Mutating a minibinder against an archaeal acetate-CoA ligase

The target was subunit alpha of acetate-CoA ligase [ADP-forming] II from Archaea, or possibly one domain of it.

Target sequence: MNVAVIGASADRKKYGNKAVRAWIAAGHSVYPVNPKENEIEGIRCYKSISEIPVNVDVATLYLPPSAAVLALDQIAEKKVGLVYVNPGVESPELSAKGKTLKLRLINACSILAAGQDPEKL

Starting binder sequence: DLLLEEIRRLSRIPDLSAEAAIQALAVMPGNAADFIERRFGPEAAAELKRRQRRHAEHYQRQRREFGRGWYNQ

Here is the predicted structure of the unmutated complex.
Amino acid sequence: MNVAVIGASADRKKYGNKAVRAWIAAGHSVYPVNPKENEIEGIRCYKSISEIPVNVDVATLYLPPSAAVLALDQIAEKKVGLVYVNPGVESPELSAKGKTLKLRLINACSILAAGQDPEKL
Amino acid sequence: DLLLEEIRRLSRIPDLSAEAAIQALAVMPGNAADFIERRFGPEAAAELKRRQRRHAEHYQRQRREFGRGWYNQ
Repeated sequence: MNVAVIGASADRKKYGNKAVRAWIAAGHSVYPVNPKENEIEGIRCYKSISEIPVNVDVATLYLPPSAAVLALDQIAEKKVGLVYVNPGVESPELSAKGKTLKLRLINACSILAAGQDPEKL
Repeated sequence: DLLLEEIRRLSRIPDLSAEAAIQALAVMPGNAADFIERRFGPEAAAELKRRQRRHAEHYQRQRREFGRGWYNQ
């Protein structure tokens, strides 16, 4: 699958970096998104999900709640099939907006959803 | 209902393994044990419940650590 990691990080101690490594290890094509980075883990990093040149099957959010709410508009326009809302990203506003946009939002650790162990990353 | 939609999707996969089904459902809230038990037996349903509990505990632990710079954007 094509997986967008929104809020990806160059810092290997952060979950936004562990998620990039986890979804690669699970055998997926990974598209890190962070407007402040050009590359993450040797992979081209995109300024927004809109700039990814392929369909995106899964988006995983590693953003503060207010930033995550703003990101849903581009995620809906990209017609992403599934969105993982990682711990601490969730808010009532996010859930309400996801419903309005008819997005599939799942409150889950996306590293575990990829079948990876966050303690080993 | 996201759980019911995912169960319907999985039900259409003819060569679905117990491991693949459990992995897909373990991160979702709600009771999927009946579906797994019918298709893969009671031991698989028990494993699903164990993984759902593990995921829930991990999720709550990560939430307590939220704000320590983990999503520093």

Every structure and outcome here came from computation, and none from measurement.

Mutant 1. Met28Phe changed a binder loop residue that rested against the target's Ile106. When it was introduced into the starting design, which served as the first baseline, predicted binding was essentially unchanged, and the mutation was not kept. Phenylalanine still met Ile106, although the binder's Val27 and His55 lost some contacts. The site seemed to accept an aromatic ring about as readily as a flexible hydrophobic chain.

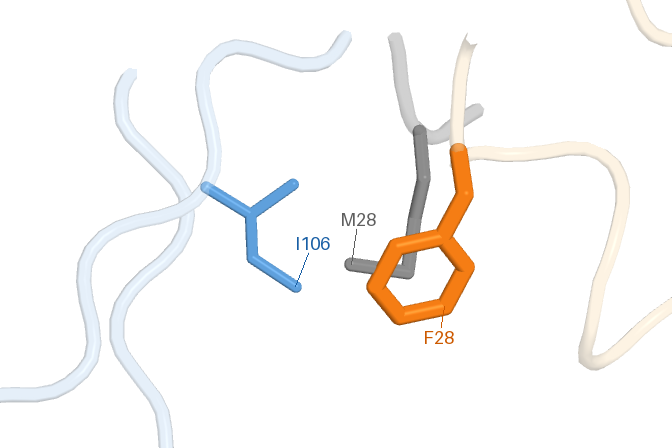
Met28Phe beside the target's Ile106, with the old side chain in gray, the new one in orange and the target residue in blue. Here and below, any dashes link polar atoms that lie close in one sampled model; a bond that most other predictions lack is treated as absent in the text.

Mutant 2. Arg54Ala and Tyr59Leu both fell in the binder's fourth helix. Arg54 only grazed the target's Asp117, whereas Tyr59 hydrogen-bonded to the target backbone at Val85 and Asn86 and lay against Asn86, Pro87, Asn107 and Ala108. Against the baseline, this mutant lost on predicted affinity. It could not be placed reliably on the target, so its contacts were unknown. Leucine's lack of a ring and hydroxyl was a plausible cause, but the two mutations were not separated.

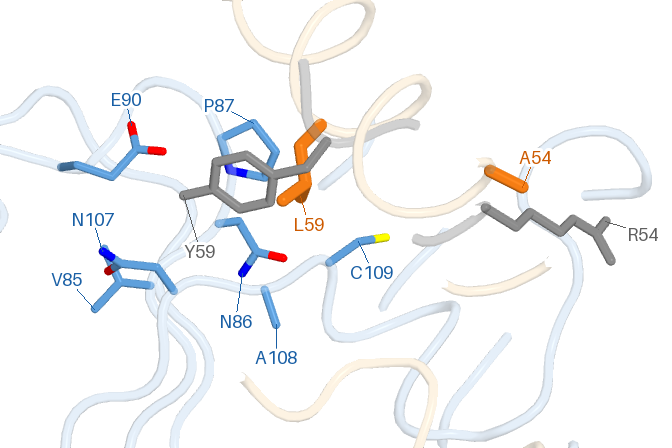
Tyr59Leu and Arg54Ala, with target residues including Val85, Asn86, Pro87 and Ala108.

Mutant 3. Gln23Arg replaced a residue in the binder's second helix that touched the target's Gly115. The mutation was expected to leave binding as it was, so the baseline stood. Arginine spread across the target's Ala113, Ala114 and Gly115, and the binder's Tyr71 picked up the target's Gly88. The wider contact apparently added little, perhaps because the new charge found no acidic partner.

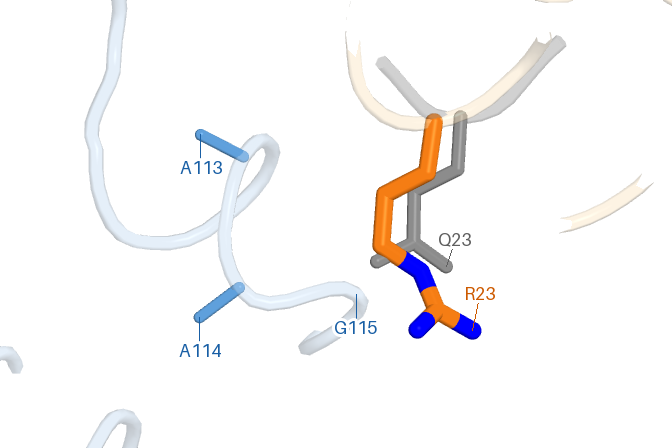
Gln23Arg next to the target's Ala113, Ala114 and Gly115.

Mutant 4. Glu6Tyr was paired with Tyr59Arg. Glu6, in the binder's first helix, formed a salt bridge with the target's Arg104, while Tyr59 bonded to the target backbone at Val85 and Asn86. The pair weakened predicted binding, and no dependable bound structure emerged. Tyrosine could not preserve the salt bridge, and a flexible, charged arginine was probably a poor substitute for the ring at position 59. Either change could have been responsible.

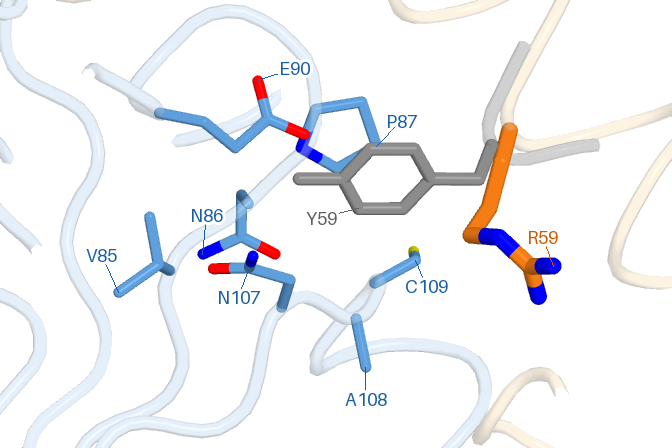
Tyr59Arg among target residues including Val85, Asn86, Pro87 and Glu90.

Mutant 5. Gln62Arg altered a fourth-helix residue of the binder that hydrogen-bonded to the target's Tyr15 and pressed against both Tyr15 and Pro87. When it entered the baseline, predicted binding improved, and the mutation was carried forward. Arginine kept both neighbors without the hydrogen bond. Elsewhere, the binder's Tyr59 gained contact with the target's Glu90, while the binder's Trp70 and Tyr71 lost contacts. Arginine's long chain and flat charged tip may have covered the tyrosine and proline rings better than glutamine had.

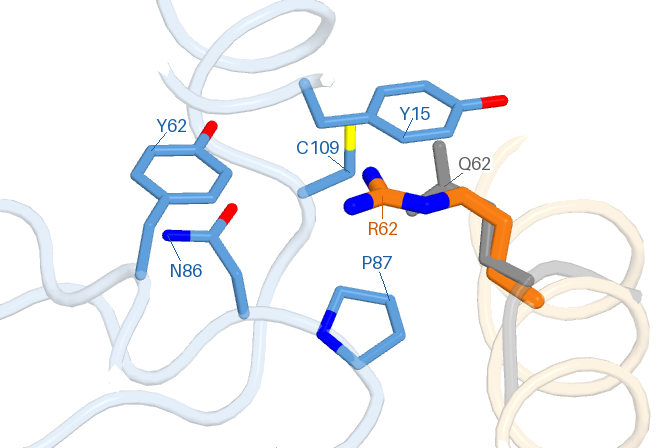
Gln62Arg with the target's Tyr15, Pro87 and nearby residues.

Mutant 6. Ser11Ala removed a hydroxyl from the binder's first helix, at a position with no lasting target contact. Against the new baseline, the mutant tied on predicted affinity and was set aside. Alanine also stayed off the target, which probably explained the tie. A new contact between the binder's Gln73 and the target's Lys14 brought no evident benefit.

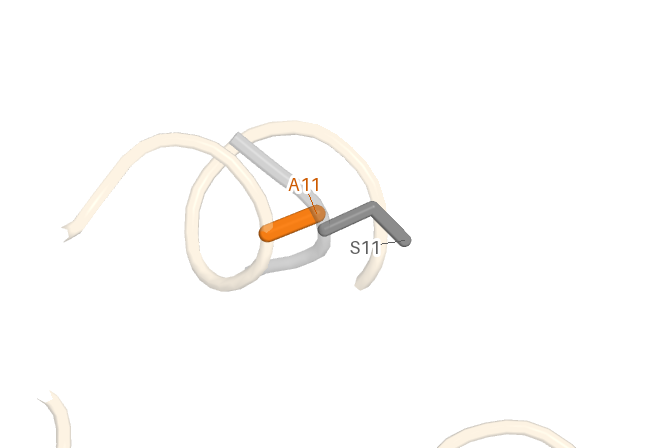
Ser11Ala, with no target residue close enough to draw.

Mutant 7. His55Trp and His58Val replaced two histidines one turn apart on the binder's fourth helix. His55 lay against the target's Ala108 and Leu112 and hydrogen-bonded to the backbone of Cys109, while His58 touched the target's Cys109, Leu112 and Pro118. Together the mutations were expected to weaken binding greatly. The model gave no trustworthy arrangement of the complex. Tryptophan may have been too bulky, or valine too short and too unfavorable in a helix, but the pair could not distinguish these explanations.

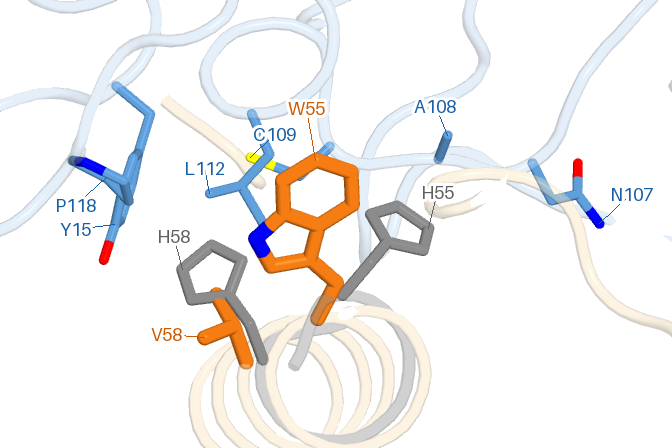
His55Trp and His58Val, with target residues including Ala108, Cys109, Leu112 and Pro118.

Mutant 8. Gln23Ile came with Met28Tyr. In this baseline, the binder's Gln23 touched the target's Gly115 and hydrogen-bonded to the backbone of Ala113, and Met28 rested on the target's Ile106. The combination improved predicted binding, and both mutations joined Gln62Arg in the baseline. Ile23 stayed on Gly115 without the hydrogen bond, and Tyr28 stayed on Ile106. The binder's Gln73 gained contact with the target's Tyr62 and a hydrogen bond to the target backbone at Leu63, while the binder's Glu6 lost its salt bridge. The new side chains may have fitted their nonpolar patches more snugly, although neither could be credited alone.

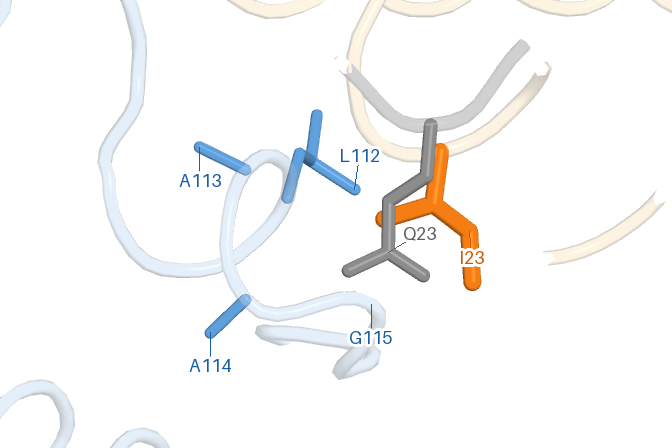
Gln23Ile beside the target stretch from Leu112 to Gly115.

Mutant 9. Ala46Glu added a negative charge to the binder's fourth helix, where alanine made no persistent contact with the target. When it was introduced, modelled binding stayed about the same, and the baseline was retained. Glutamate found no target partner either, so it probably had little influence on the interface. The binder's Gln73 lost its hydrogen bond to the target's Leu63, suggesting that this bond contributed little.

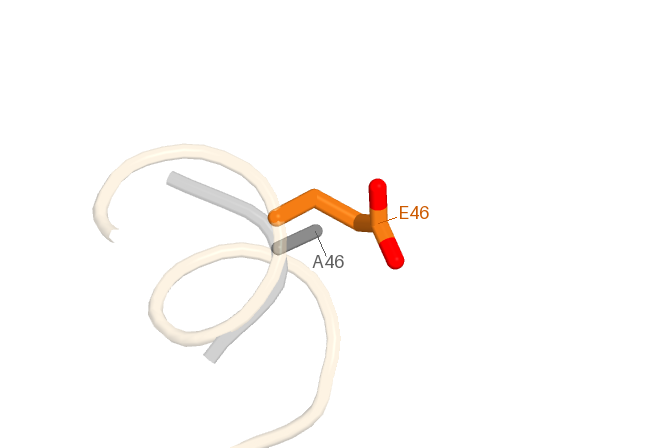
Ala46Glu, with no target residue near enough to appear.

Mutant 10. Arg54Tyr was combined with Gly69Asn. The binder's Arg54 by now formed a salt bridge with the target's Asp117, while Gly69, in the binder's tail, had no stable partner. Against the baseline, the mutant lost heavily on predicted affinity. Tyr54 touched the target's Leu112 and hydrogen-bonded to Asp117, and Asn69 just brushed the target's Gly88. The binder also shifted: its Ile23 left Gly115, and its Leu2 and Glu5 left the target's Arg104. The binder's Glu6 bridged to Arg104 instead, but its Arg9 brought a like charge close. Losing the charge pair at position 54 may have let the binder slip, though this mutant alone could not show that.

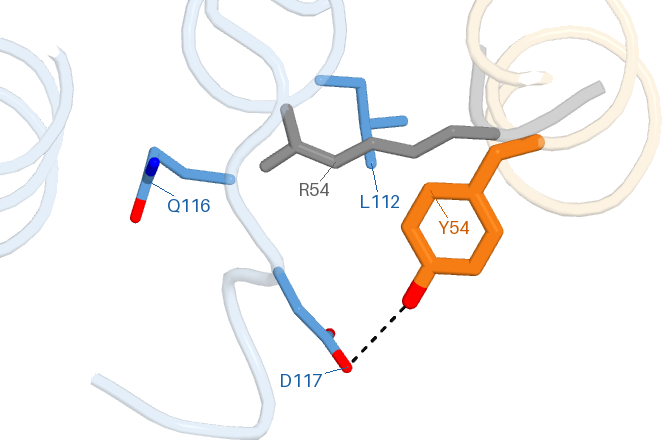
Arg54Tyr with the target's Leu112, Gln116 and Asp117, the old binder being overlaid on the new pose.

Mutant 11. Arg54Tyr was next made alone, again replacing the arginine that bridged to the target's Asp117. It was expected to weaken binding severely. Tyrosine touched only the target's Leu112, and the same shift appeared, with the same exchange of partners around Arg104. Gly69Asn was therefore not needed for the loss. The salt bridge probably helped hold the binder in register, although the bulky ring might also have pushed it aside.

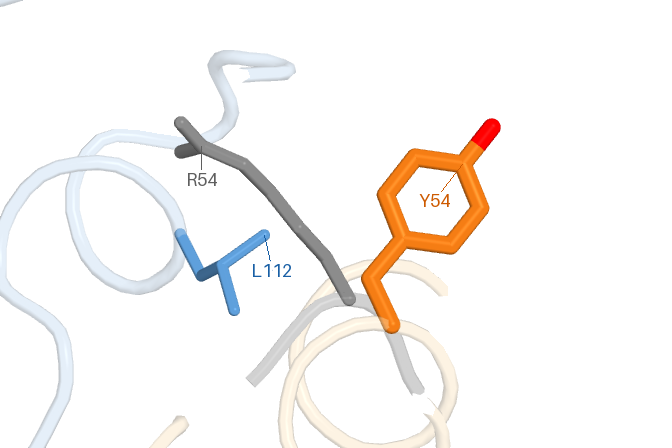
Arg54Tyr beside the target's Leu112, with the old binder superimposed on the new pose.

Mutant 12. Leu2Phe and His55Gln changed separate parts of the binder. Leu2, in the first helix, leaned on the target's Arg104, and His55 met the target's Ala108, Leu112 and Cys109 backbone. The pair weakened computed binding. Yet Phe2 still touched Arg104, and Gln55 preserved both the packing and the hydrogen bond. The binder's Val27 traded the target's Leu112 for Tyr84 and Ile106, and the binder's Gln73 lost its contacts. These changes did not clearly explain the result or single out either mutation.

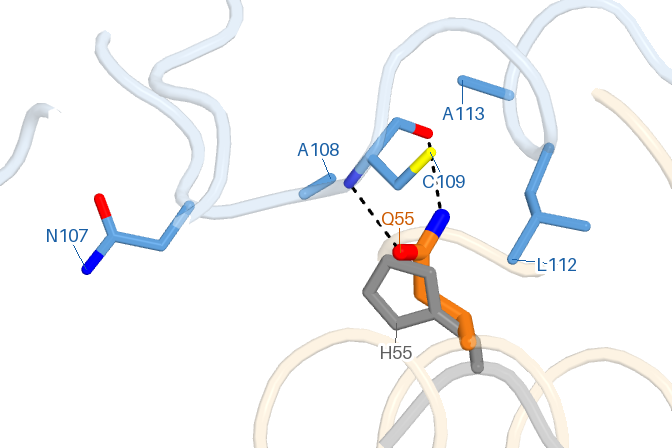
His55Gln with target residues including Ala108, Cys109 and Leu112.

Mutant 13. Val27Leu accompanied Tyr59Ile. Val27, in a binder loop, nestled against the target's Ala108, Leu112 and Ala113. Tyr59 bonded to the target backbone at Val85 and touched Asn86, Pro87, Glu90, Asn107 and Ala108. When both mutations were introduced, predicted binding fell sharply, and no reliable placement was found. Isoleucine could supply neither tyrosine's reach nor its hydroxyl, and leucine may have crowded the loop's site. Like the earlier replacements of Tyr59, this one hinted at its importance without isolating it.

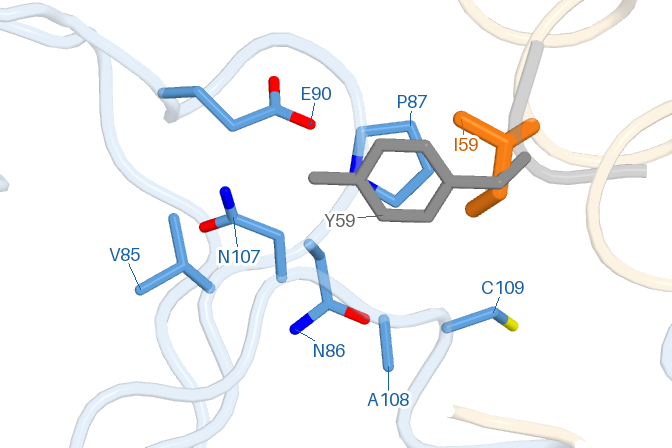
Tyr59Ile among target residues including Val85, Pro87, Glu90 and Asn107.

Mutant 14. Arg62Met replaced the binder arginine lying on the target's Tyr15 and Pro87. Against the baseline, the mutant came out behind on predicted affinity. Methionine touched the same two residues, but its neighbors lost contacts: the binder's His58 with the target's Pro118, the binder's Arg63 with Pro87, and the binder's Arg61 its salt bridge to the target's Glu119. Since arginine had outperformed both glutamine and methionine, its reach or charged tip probably helped seat this stretch of helix.

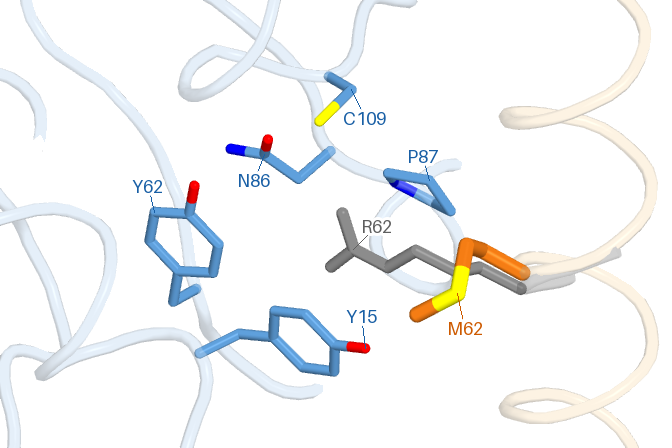
Arg62Met with the target's Tyr15, Pro87 and surrounding residues.

Mutant 15. Ser11Ala was tried again in the current baseline, where the binder's serine still had no regular contact with the target. It was expected to leave binding unchanged and was not adopted. No contacts were gained or lost, as would be natural for a position outside the interface.

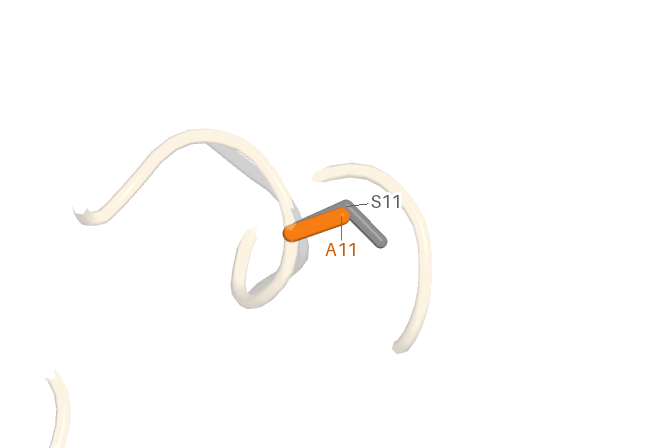
Ser11Ala in the binder, with no target residue within drawing distance.

Mutant 16. Ile23Lys put a charged side chain where the binder's isoleucine covered the target's Gly115. It greatly weakened predicted binding. Lysine scarcely reached Gly115, the binder's Val27 came away from the target's Ala108 and Leu112, and the binder's His55 also lost Ala108. Charge alone was an unlikely explanation, because arginine had matched glutamine here in the starting design. More plausibly, lysine failed to lie against this surface as the other three side chains had, and nearby packing loosened.

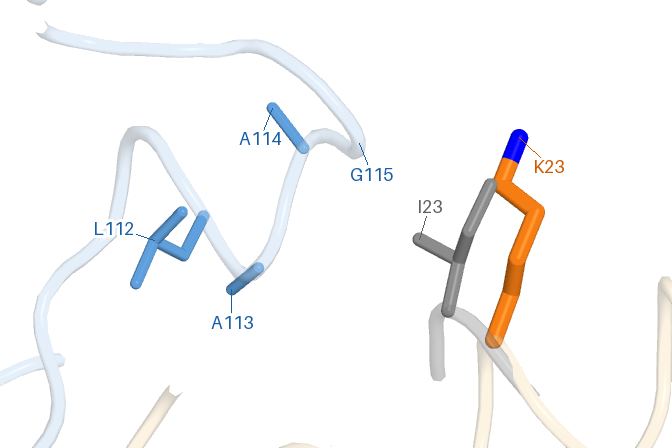
Ile23Lys beside the target's Leu112, Ala113, Ala114 and Gly115.

The best design overall was mutant 8, which carried Gln23Ile, Met28Tyr and Gln62Arg. It was predicted to bind far better than the start, and its interface was modelled with confidence.

Final binder sequence: DLLLEEIRRLSRIPDLSAEAAIIALAVYPGNAADFIERRFGPEAAAELKRRQRRHAEHYQRRRREFGRGWYNQ

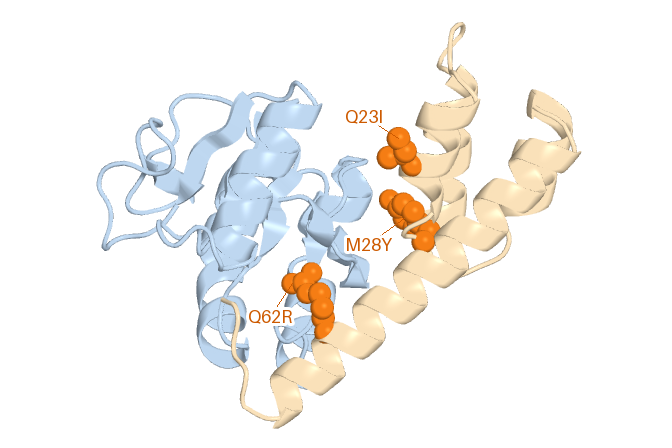
The whole final complex, with the target in pale blue, the binder in pale orange and side chains that differ from the start as orange spheres.

The predictions favored a binder whose fourth helix carried most of the interface. At binder position 62, arginine was preferred to glutamine or methionine over the target's Tyr15 and Pro87. At position 54, an arginine paired with the target's Asp117 was strongly preferred to tyrosine. The predictions also favored keeping the binder's Tyr59 and His55, rings that both packed and hydrogen-bonded to the target backbone, along with His58, although that evidence came only from double mutants. The binder's Glu5, Arg61 and Arg63 formed salt bridges with the target's Arg104, Glu119 and Glu90, respectively, but were never varied.

Away from that helix, the favored binder combined Ile23 on the target's Gly115 with Tyr28 on the target's Ile106, and retained the small, hydrophobic Val27. The predictions argued against lysine at position 23, tyrosine at 54 and methionine at 62, and showed no gain from the mutations at positions 11 and 46, which lay off the interface.